# Reshaping a nanobody against a RelE/ParE family toxin

The target is a type II toxin-antitoxin system RelE/ParE family toxin from Gammaproteobacteria.

Target sequence: MRAYRLSPQAEQTLQDIIGWTIDHFGIDQAVKYKDQLIARLASLAAEEAPHGRPCNILLAGKRHGTDLEYYCEGRHYIIYSNSPDALLVLDFVHGSRDLETIIQDLSKSR

Starting nanobody, numbered sequentially along the chain: QVQLQESGGGLVQAGGSLRLSCAASGSNFSGHPMGWYRQAPGKQREFVAISFRGRGFYAGSVKGRFTISRDNAKNTVYLQMNSLEPEDTAVYYCNVNYDGRDYWGQGTQVTVSA

A model of the two together, with the target as the first chain:
Amino acid sequence: MRAYRLSPQAEQTLQDIIGWTIDHFGIDQAVKYKDQLIARLASLAAEEAPHGRPCNILLAGKRHGTDLEYYCEGRHYIIYSNSPDALLVLDFVHGSRDLETIIQDLSKSR
Amino acid sequence: QVQLQESGGGLVQAGGSLRLSCAASGSNFSGHPMGWYRQAPGKQREFVAISFRGRGFYAGSVKGRFTISRDNAKNTVYLQMNSLEPEDTAVYYCNVNYDGRDYWGQGTQVTVSA
């Protein structure tokens, strides 16, 4: 029942992921990976297991907590927030990046 | 709300040509992948072609015979299908990926007779 939406940044990142995957692995793999990410978004929005985890576990030692959650799907972390009406995807973050810093920035810009 | 409307399907003899059109509405799709899938009776839907960032990408079975093109000002994608074969017979579906979702048209029937 609950829908999901993508922020403008998440939309751009998803398009960039598709483009990068086409360039490095070809169109067939890009379609498969896009389908994988989309299926995960739908599962998270429906609150079906497996569930995401609180980003707070990645921010140990920080003064401010966050209500953001994450789920690692394939090579990317899906960073999102919940509301009664929808799951809002804030960004997709490649696993090689500094996830803690990125989560802090996303939390502040909300 | 996103809506997709295909047109241009029909009956054609093998070796013939058809041009499919798909008009999209409900958003600006210029930066998003748009394209075509098809489904033959009793088979799974399969990828045919996609237009993305000024490039066209094709399934191996149609490469060289089909050409995808796009008019972003009209939110419209086209599929020129040449050298059609009976194996191309299917319902052709327009697709756009937007807001993390795949949207589909109702489909247009393409039938290629021997």

All structures and binding outcomes here were computed, and none was measured in the laboratory.

## 1. Asparagine 97 to lysine

With this CDR3 replacement, the binder appeared to bind far more weakly than the starting design. Asn97 had only grazed the target's Leu14, Lys34 and Ile38, and the mutant could not be placed reliably. A positive charge may have been unwelcome beside hydrophobic side chains and another lysine.

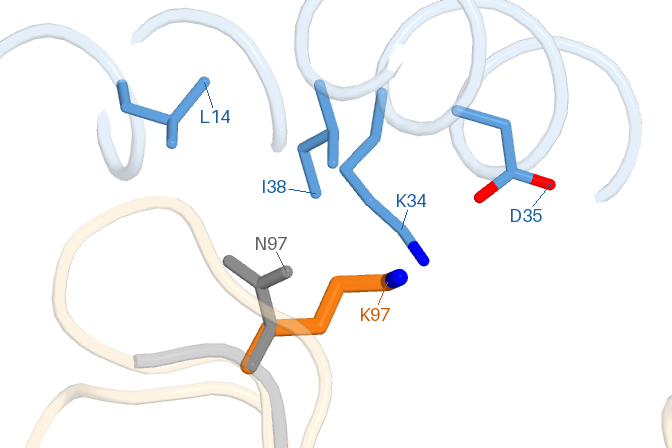
Asparagine 97 to lysine, overlaid on the earlier pose, with the old side chain gray, the new one orange, and target Leu14, Lys34, Asp35 and Ile38 blue. These views use one predicted model apiece and draw its polar contacts as dashes; only those that persist from model to model count as bonds in the text.

## 2. Isoleucine 50 to tryptophan

This CDR2 replacement likely made the binder tighter, and the mutant became the running best. Ile50 had rested against the target's Ile27, while tryptophan also reached Val31 and Lys34. The binder's Phe47 gained contact with target Val31, and its Asn97 with target Lys34. Fuller coverage of this helical surface may have helped, though the contacts alone did not establish the cause.

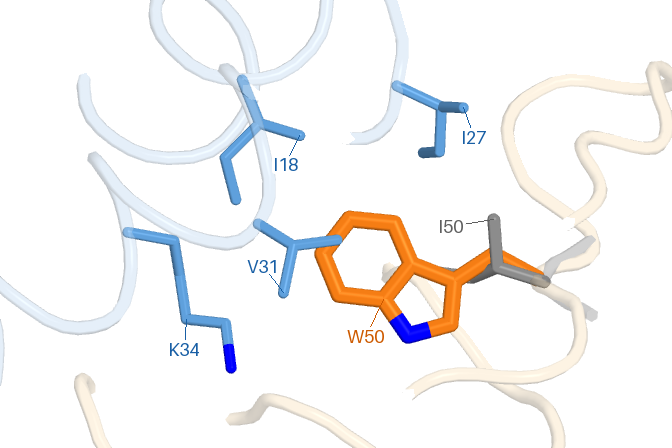
Isoleucine 50 to tryptophan, with target Ile18, Ile27, Val31 and Lys34.

## 3. Glycine 100 to phenylalanine

In silico, this mutant's affinity fell far below that of the running best. In CDR3, Gly100 had made a backbone hydrogen bond to the target's Tyr4. Phenylalanine kept it and pressed against target Leu6, Leu14, Lys34, Leu37, Ile38 and Leu41. However, the binder's His32, Pro33 and Asn97 lost packing against target Gln15, Ile18 and Lys34, respectively. Making room for a side chain here probably disturbed the surrounding fit.

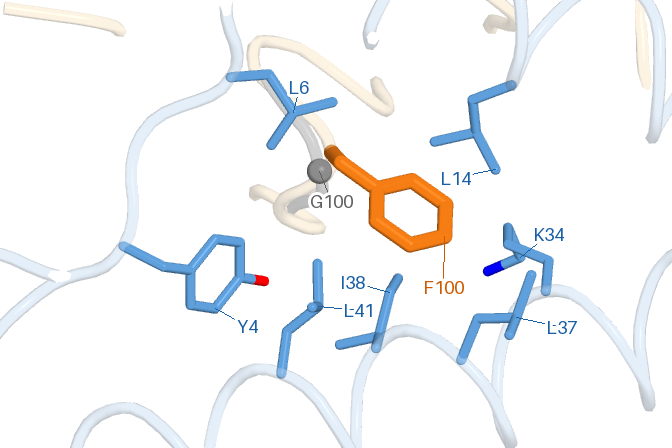
Glycine 100 to phenylalanine, with target Tyr4, Leu6, Leu14, Lys34, Leu37, Ile38 and Leu41.

## 4. Arginine 101 to phenylalanine

This CDR3 replacement was predicted to spare affinity, and the running best stayed. Arg101 had lain against the target's Tyr4 and hydrogen-bonded to its backbone. Phenylalanine kept only the packing, and the binder's Asp99 lost its bond to the backbone of target Leu6. Covering the tyrosine may have been enough.

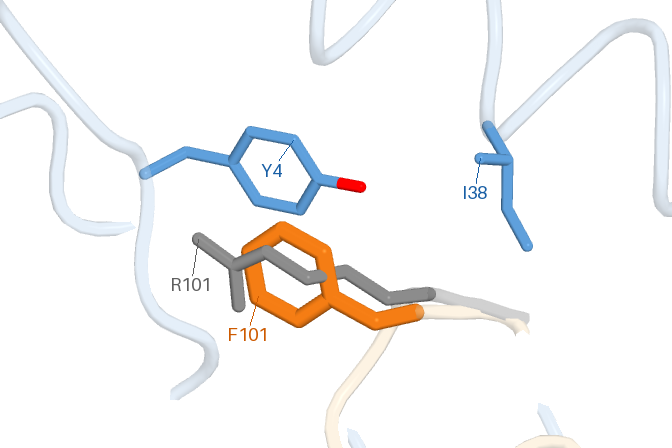
Arginine 101 to phenylalanine, with target Tyr4 and Ile38.

## 5. Arginine 53 to glutamine

This replacement left the binder's modelled hold about as it was and was not kept. In CDR2, Arg53 had formed a salt bridge with the target's Asp16, whereas glutamine merely brushed target Gln15. The binder's His32 gained a hydrogen bond to that same Gln15. Either this compensated or the bridge had contributed little.

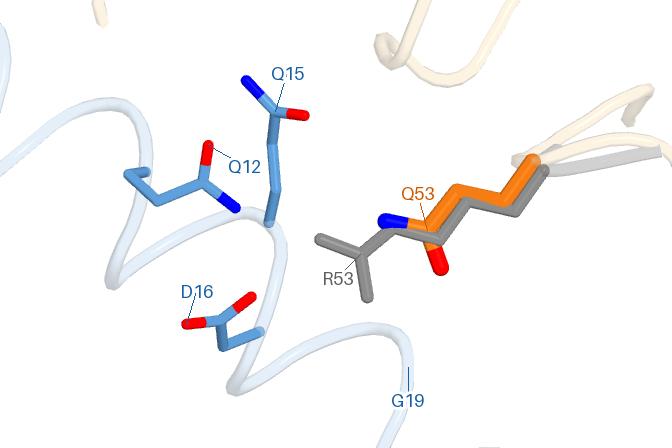
Arginine 53 to glutamine, with target Gln12, Gln15, Asp16 and Gly19.

## 6. Phenylalanine 52 to isoleucine

With isoleucine at this CDR2 position, the binder appeared to underperform the running best. Phe52 had nestled against the target's Gln15 and Ile18, but isoleucine hardly reached target Ile18 and Ile22. The binder's Pro33 and Asn97 also lost packing. A broad, flat ring probably covered this helix better than a short, branched side chain.

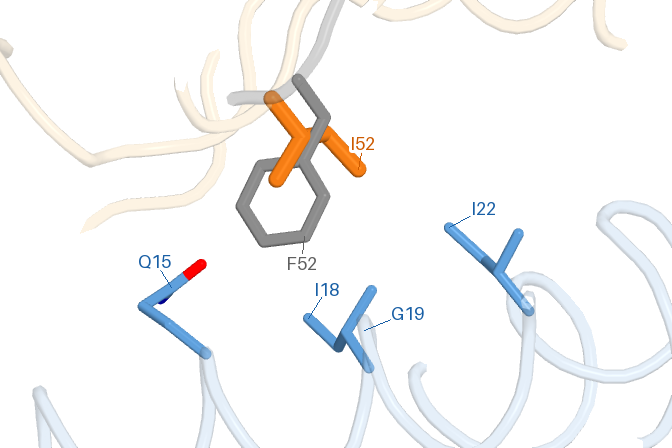
Phenylalanine 52 to isoleucine, with target Gln15, Ile18, Gly19 and Ile22.

## 7. Asparagine 97 to leucine

This replacement likely made the binder tighter, and it joined Trp50 in the running best. Leucine leaned on the target's Lys34 just as asparagine had. The binder's Gly31 backbone and His32 gained hydrogen bonds to target Gln15, while His32 lost its packing there and Pro33 eased away from target Ile18. Near the target's Leu14 and Ile38, a nonpolar side chain plausibly cost less to bury than an amide or the charged lysine tried earlier.

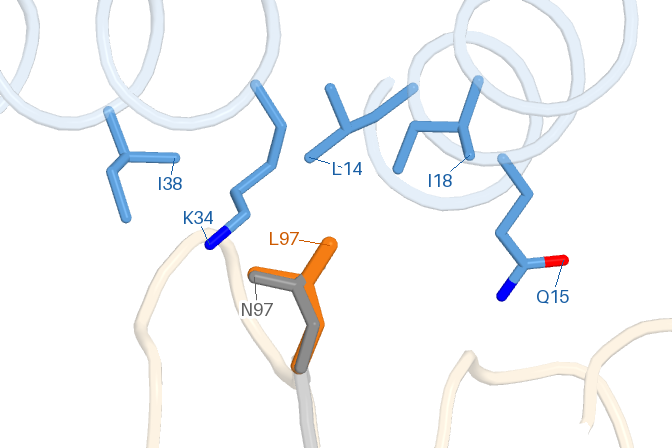
Asparagine 97 to leucine, with target Leu14, Gln15, Ile18, Lys34 and Ile38.

## 8. Phenylalanine 57 to leucine

In silico, this mutant's affinity was on par with the running best, which stayed unchanged. Like Phe57 in CDR2, leucine sat against the target's Ile22 and Ile27, and the binder's Phe52 now met Ile22 too. This hydrophobic patch apparently did not require an aromatic partner.

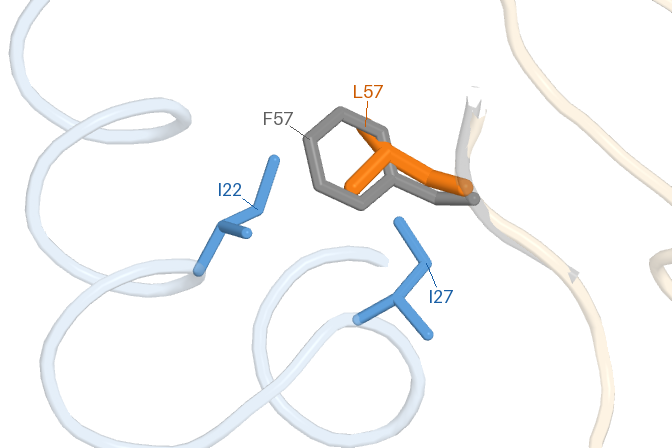
Phenylalanine 57 to leucine, with target Ile22 and Ile27.

## 9. Phenylalanine 57 to tyrosine

This replacement was predicted to preserve affinity and was not carried forward. Tyrosine retained the contacts with the target's Ile22 and Ile27, so its hydroxyl seemed tolerated. The binder's Arg55 lost its salt bridge with target Asp23 at no evident net cost.

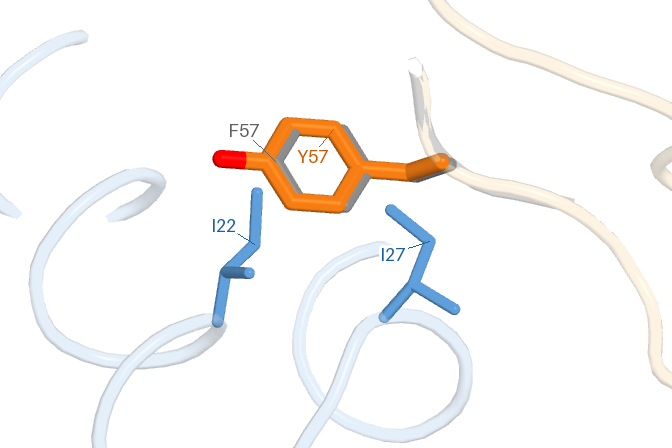
Phenylalanine 57 to tyrosine, with target Ile22 and Ile27.

## 10. Tryptophan 50 to valine

Valine left the computed hold much as it was, and Trp50 stayed. Of tryptophan's target partners, Ile27, Val31 and Lys34, valine kept only Ile27. The binder's framework Tyr37 also lost a hydrogen bond to target Lys34. The contacts did not explain why valine sufficed when tryptophan had earlier surpassed isoleucine, although Leu97 was now present.

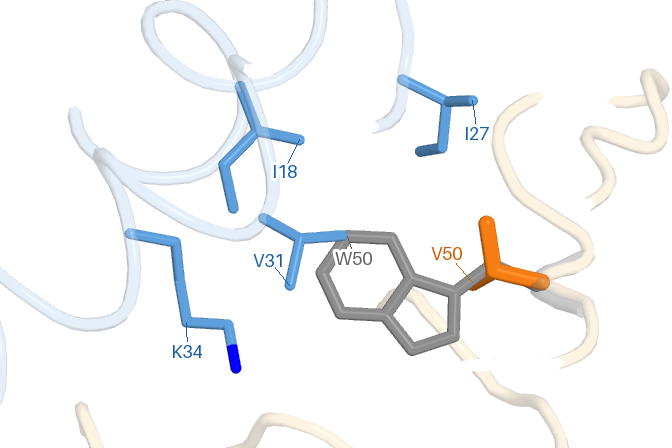
Tryptophan 50 to valine, with target Ile18, Ile27, Val31 and Lys34.

## 11. Glycine 31 to serine

With serine at this CDR1 position, the binder appeared to match the running best, which was retained. Gly31 had hydrogen-bonded through its backbone to the target's Gln15, while serine only skimmed that residue. The bond therefore seemed dispensable.

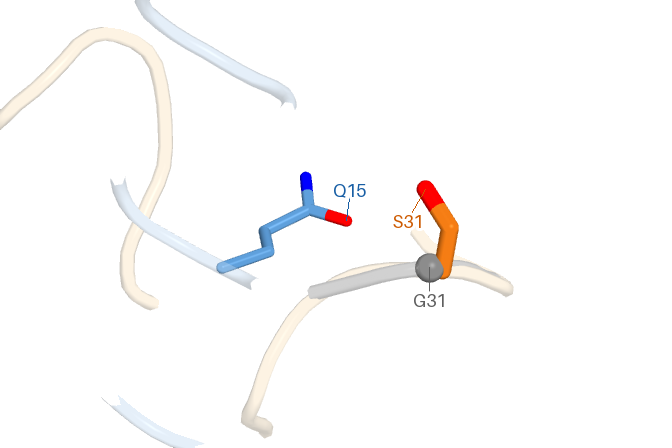
Glycine 31 to serine, with target Gln15.

## 12. Glycine 100 to aspartate

This replacement likely made the binder far looser than the running best. Aspartate kept glycine's backbone bond to the target's Tyr4 but set a charge against target Leu6 and Leu14. The binder's Gly31 lost its bond to target Gln15, and its Asp99 lost both packing against target Arg5 and the bond to target Leu6. Since phenylalanine had also fared badly, limited room or a need for glycine's flexibility seemed a better explanation than charge alone.

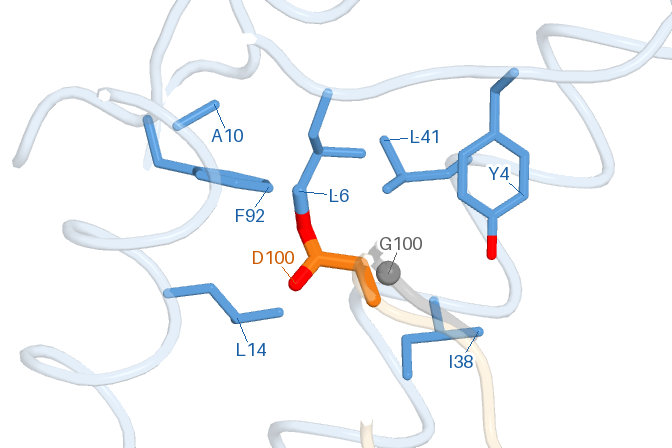
Glycine 100 to aspartate, with target Tyr4, Leu6, Ala10, Leu14, Ile38, Leu41 and Phe92.

## 13. Tryptophan 50 to tyrosine

In silico, this mutant's affinity was level with the running best, so tryptophan remained. Tyrosine gave up the target's Ile27, stayed against Val31, and exchanged packing against Lys34 for a hydrogen bond. The position evidently allowed several ways of meeting this surface.

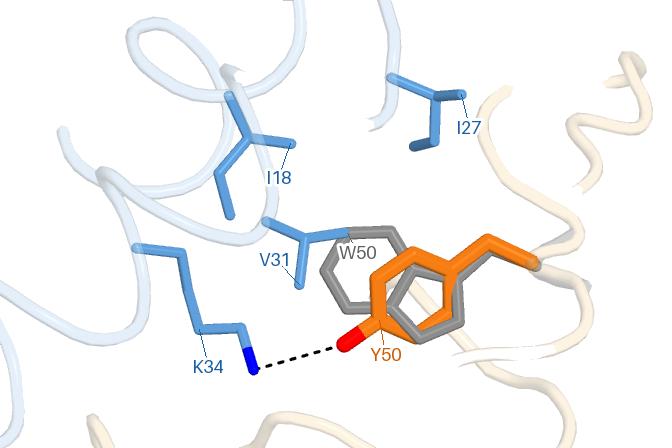
Tryptophan 50 to tyrosine, with target Ile18, Ile27, Val31 and Lys34.

## 14. Proline 33 to isoleucine

This CDR1 replacement was predicted to leave affinity intact and was not adopted. Pro33 had scarcely met the target's Ile18. Isoleucine settled against it, and the binder's Trp50 gained contact with target Ile18, Ile22 and Ala30. However, the binder's Phe52 lost target Ile18 and its Gly31 lost the bond to target Gln15, so gains and losses may have cancelled.

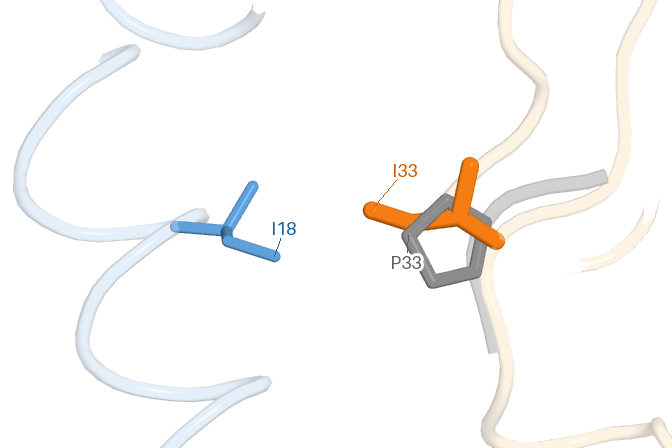
Proline 33 to isoleucine, with target Ile18.

## 15. Histidine 32 to asparagine

Asparagine left the modelled hold essentially unchanged, and His32 stayed in CDR1. Histidine had hydrogen-bonded to the target's Glu11 and Gln15 and rested against Glu11. Asparagine kept only the bond to Glu11, suggesting that a smaller hydrogen-bond donor could serve.

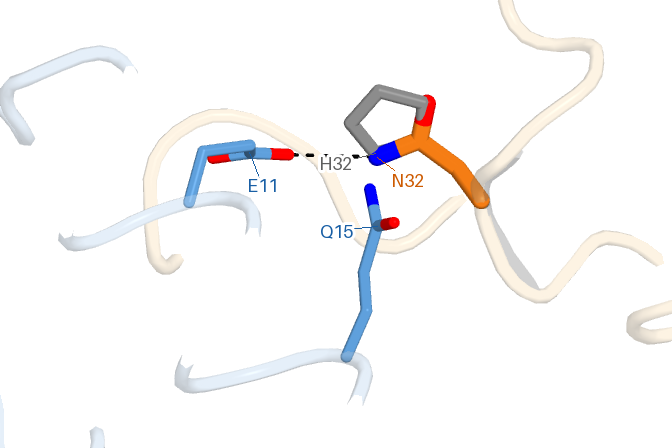
Histidine 32 to asparagine, with target Glu11 and Gln15.

## 16. Aspartate 99 to tryptophan

With tryptophan at this CDR3 position, the binder appeared to equal the running best, which again stood. Asp99 had formed a salt bridge with the target's Arg5 and hydrogen bonds with Leu6 and Glu11, but sat near Glu11's like charge. Tryptophan instead lay across target Leu6, Ser7, Pro8 and Glu11, while the binder's Tyr37 lost its bond to target Lys34. New packing and relief of repulsion may have offset the lost polar contacts.

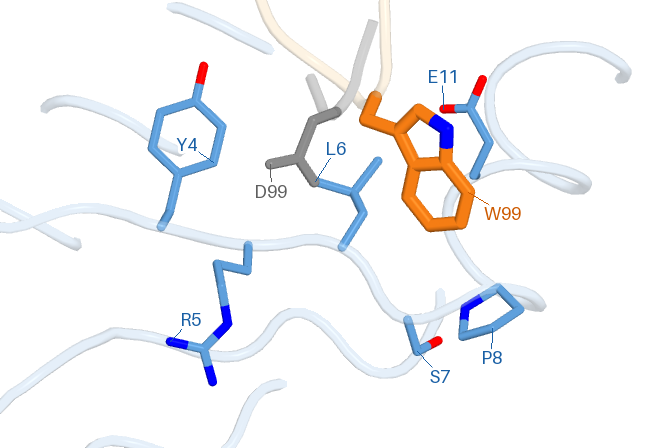
Aspartate 99 to tryptophan, with target Tyr4, Arg5, Leu6, Ser7, Pro8 and Glu11.

## The overall best design

The best design carried isoleucine 50 to tryptophan and asparagine 97 to leucine. It was predicted to bind far better than the starting nanobody, with a confidently modelled interface.

Final sequence: QVQLQESGGGLVQAGGSLRLSCAASGSNFSGHPMGWYRQAPGKQREFVAWSFRGRGFYAGSVKGRFTISRDNAKNTVYLQMNSLEPEDTAVYYCNVLYDGRDYWGQGTQVTVSA

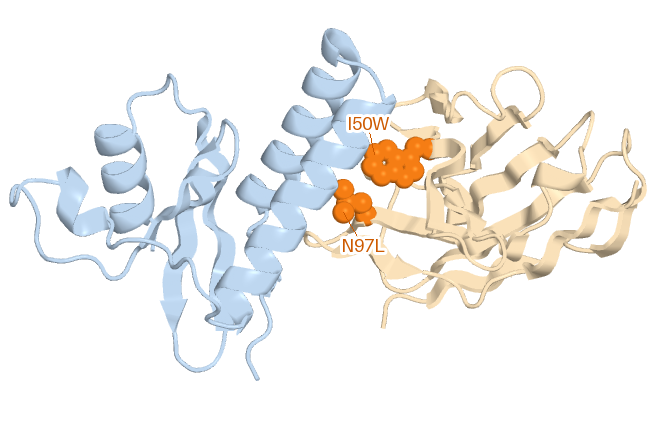
The final complex, with the target pale blue, the binder pale orange and the replaced side chains as orange spheres.

## What this target wants from a binder

The predictions favored nonpolar coverage of the target's helices. That meant an aromatic ring at binder position 52 against target Gln15 and Ile18, and leucine at 97 beside target Lys34. Tryptophan at 50 covered target Ile27, Val31 and Lys34, though valine and tyrosine served comparably once Leu97 was present. Position 57 accepted phenylalanine, leucine or tyrosine against target Ile22 and Ile27.

They also favored glycine at binder position 100, with its backbone bonded to the target's Tyr4. The polar contacts at binder positions 31, 32, 53, 99 and 101 were more forgiving, at least when changed singly. The replacements to avoid, by these predictions, were lysine at 97, a bulky or charged side chain at 100, and isoleucine in place of the ring at 52.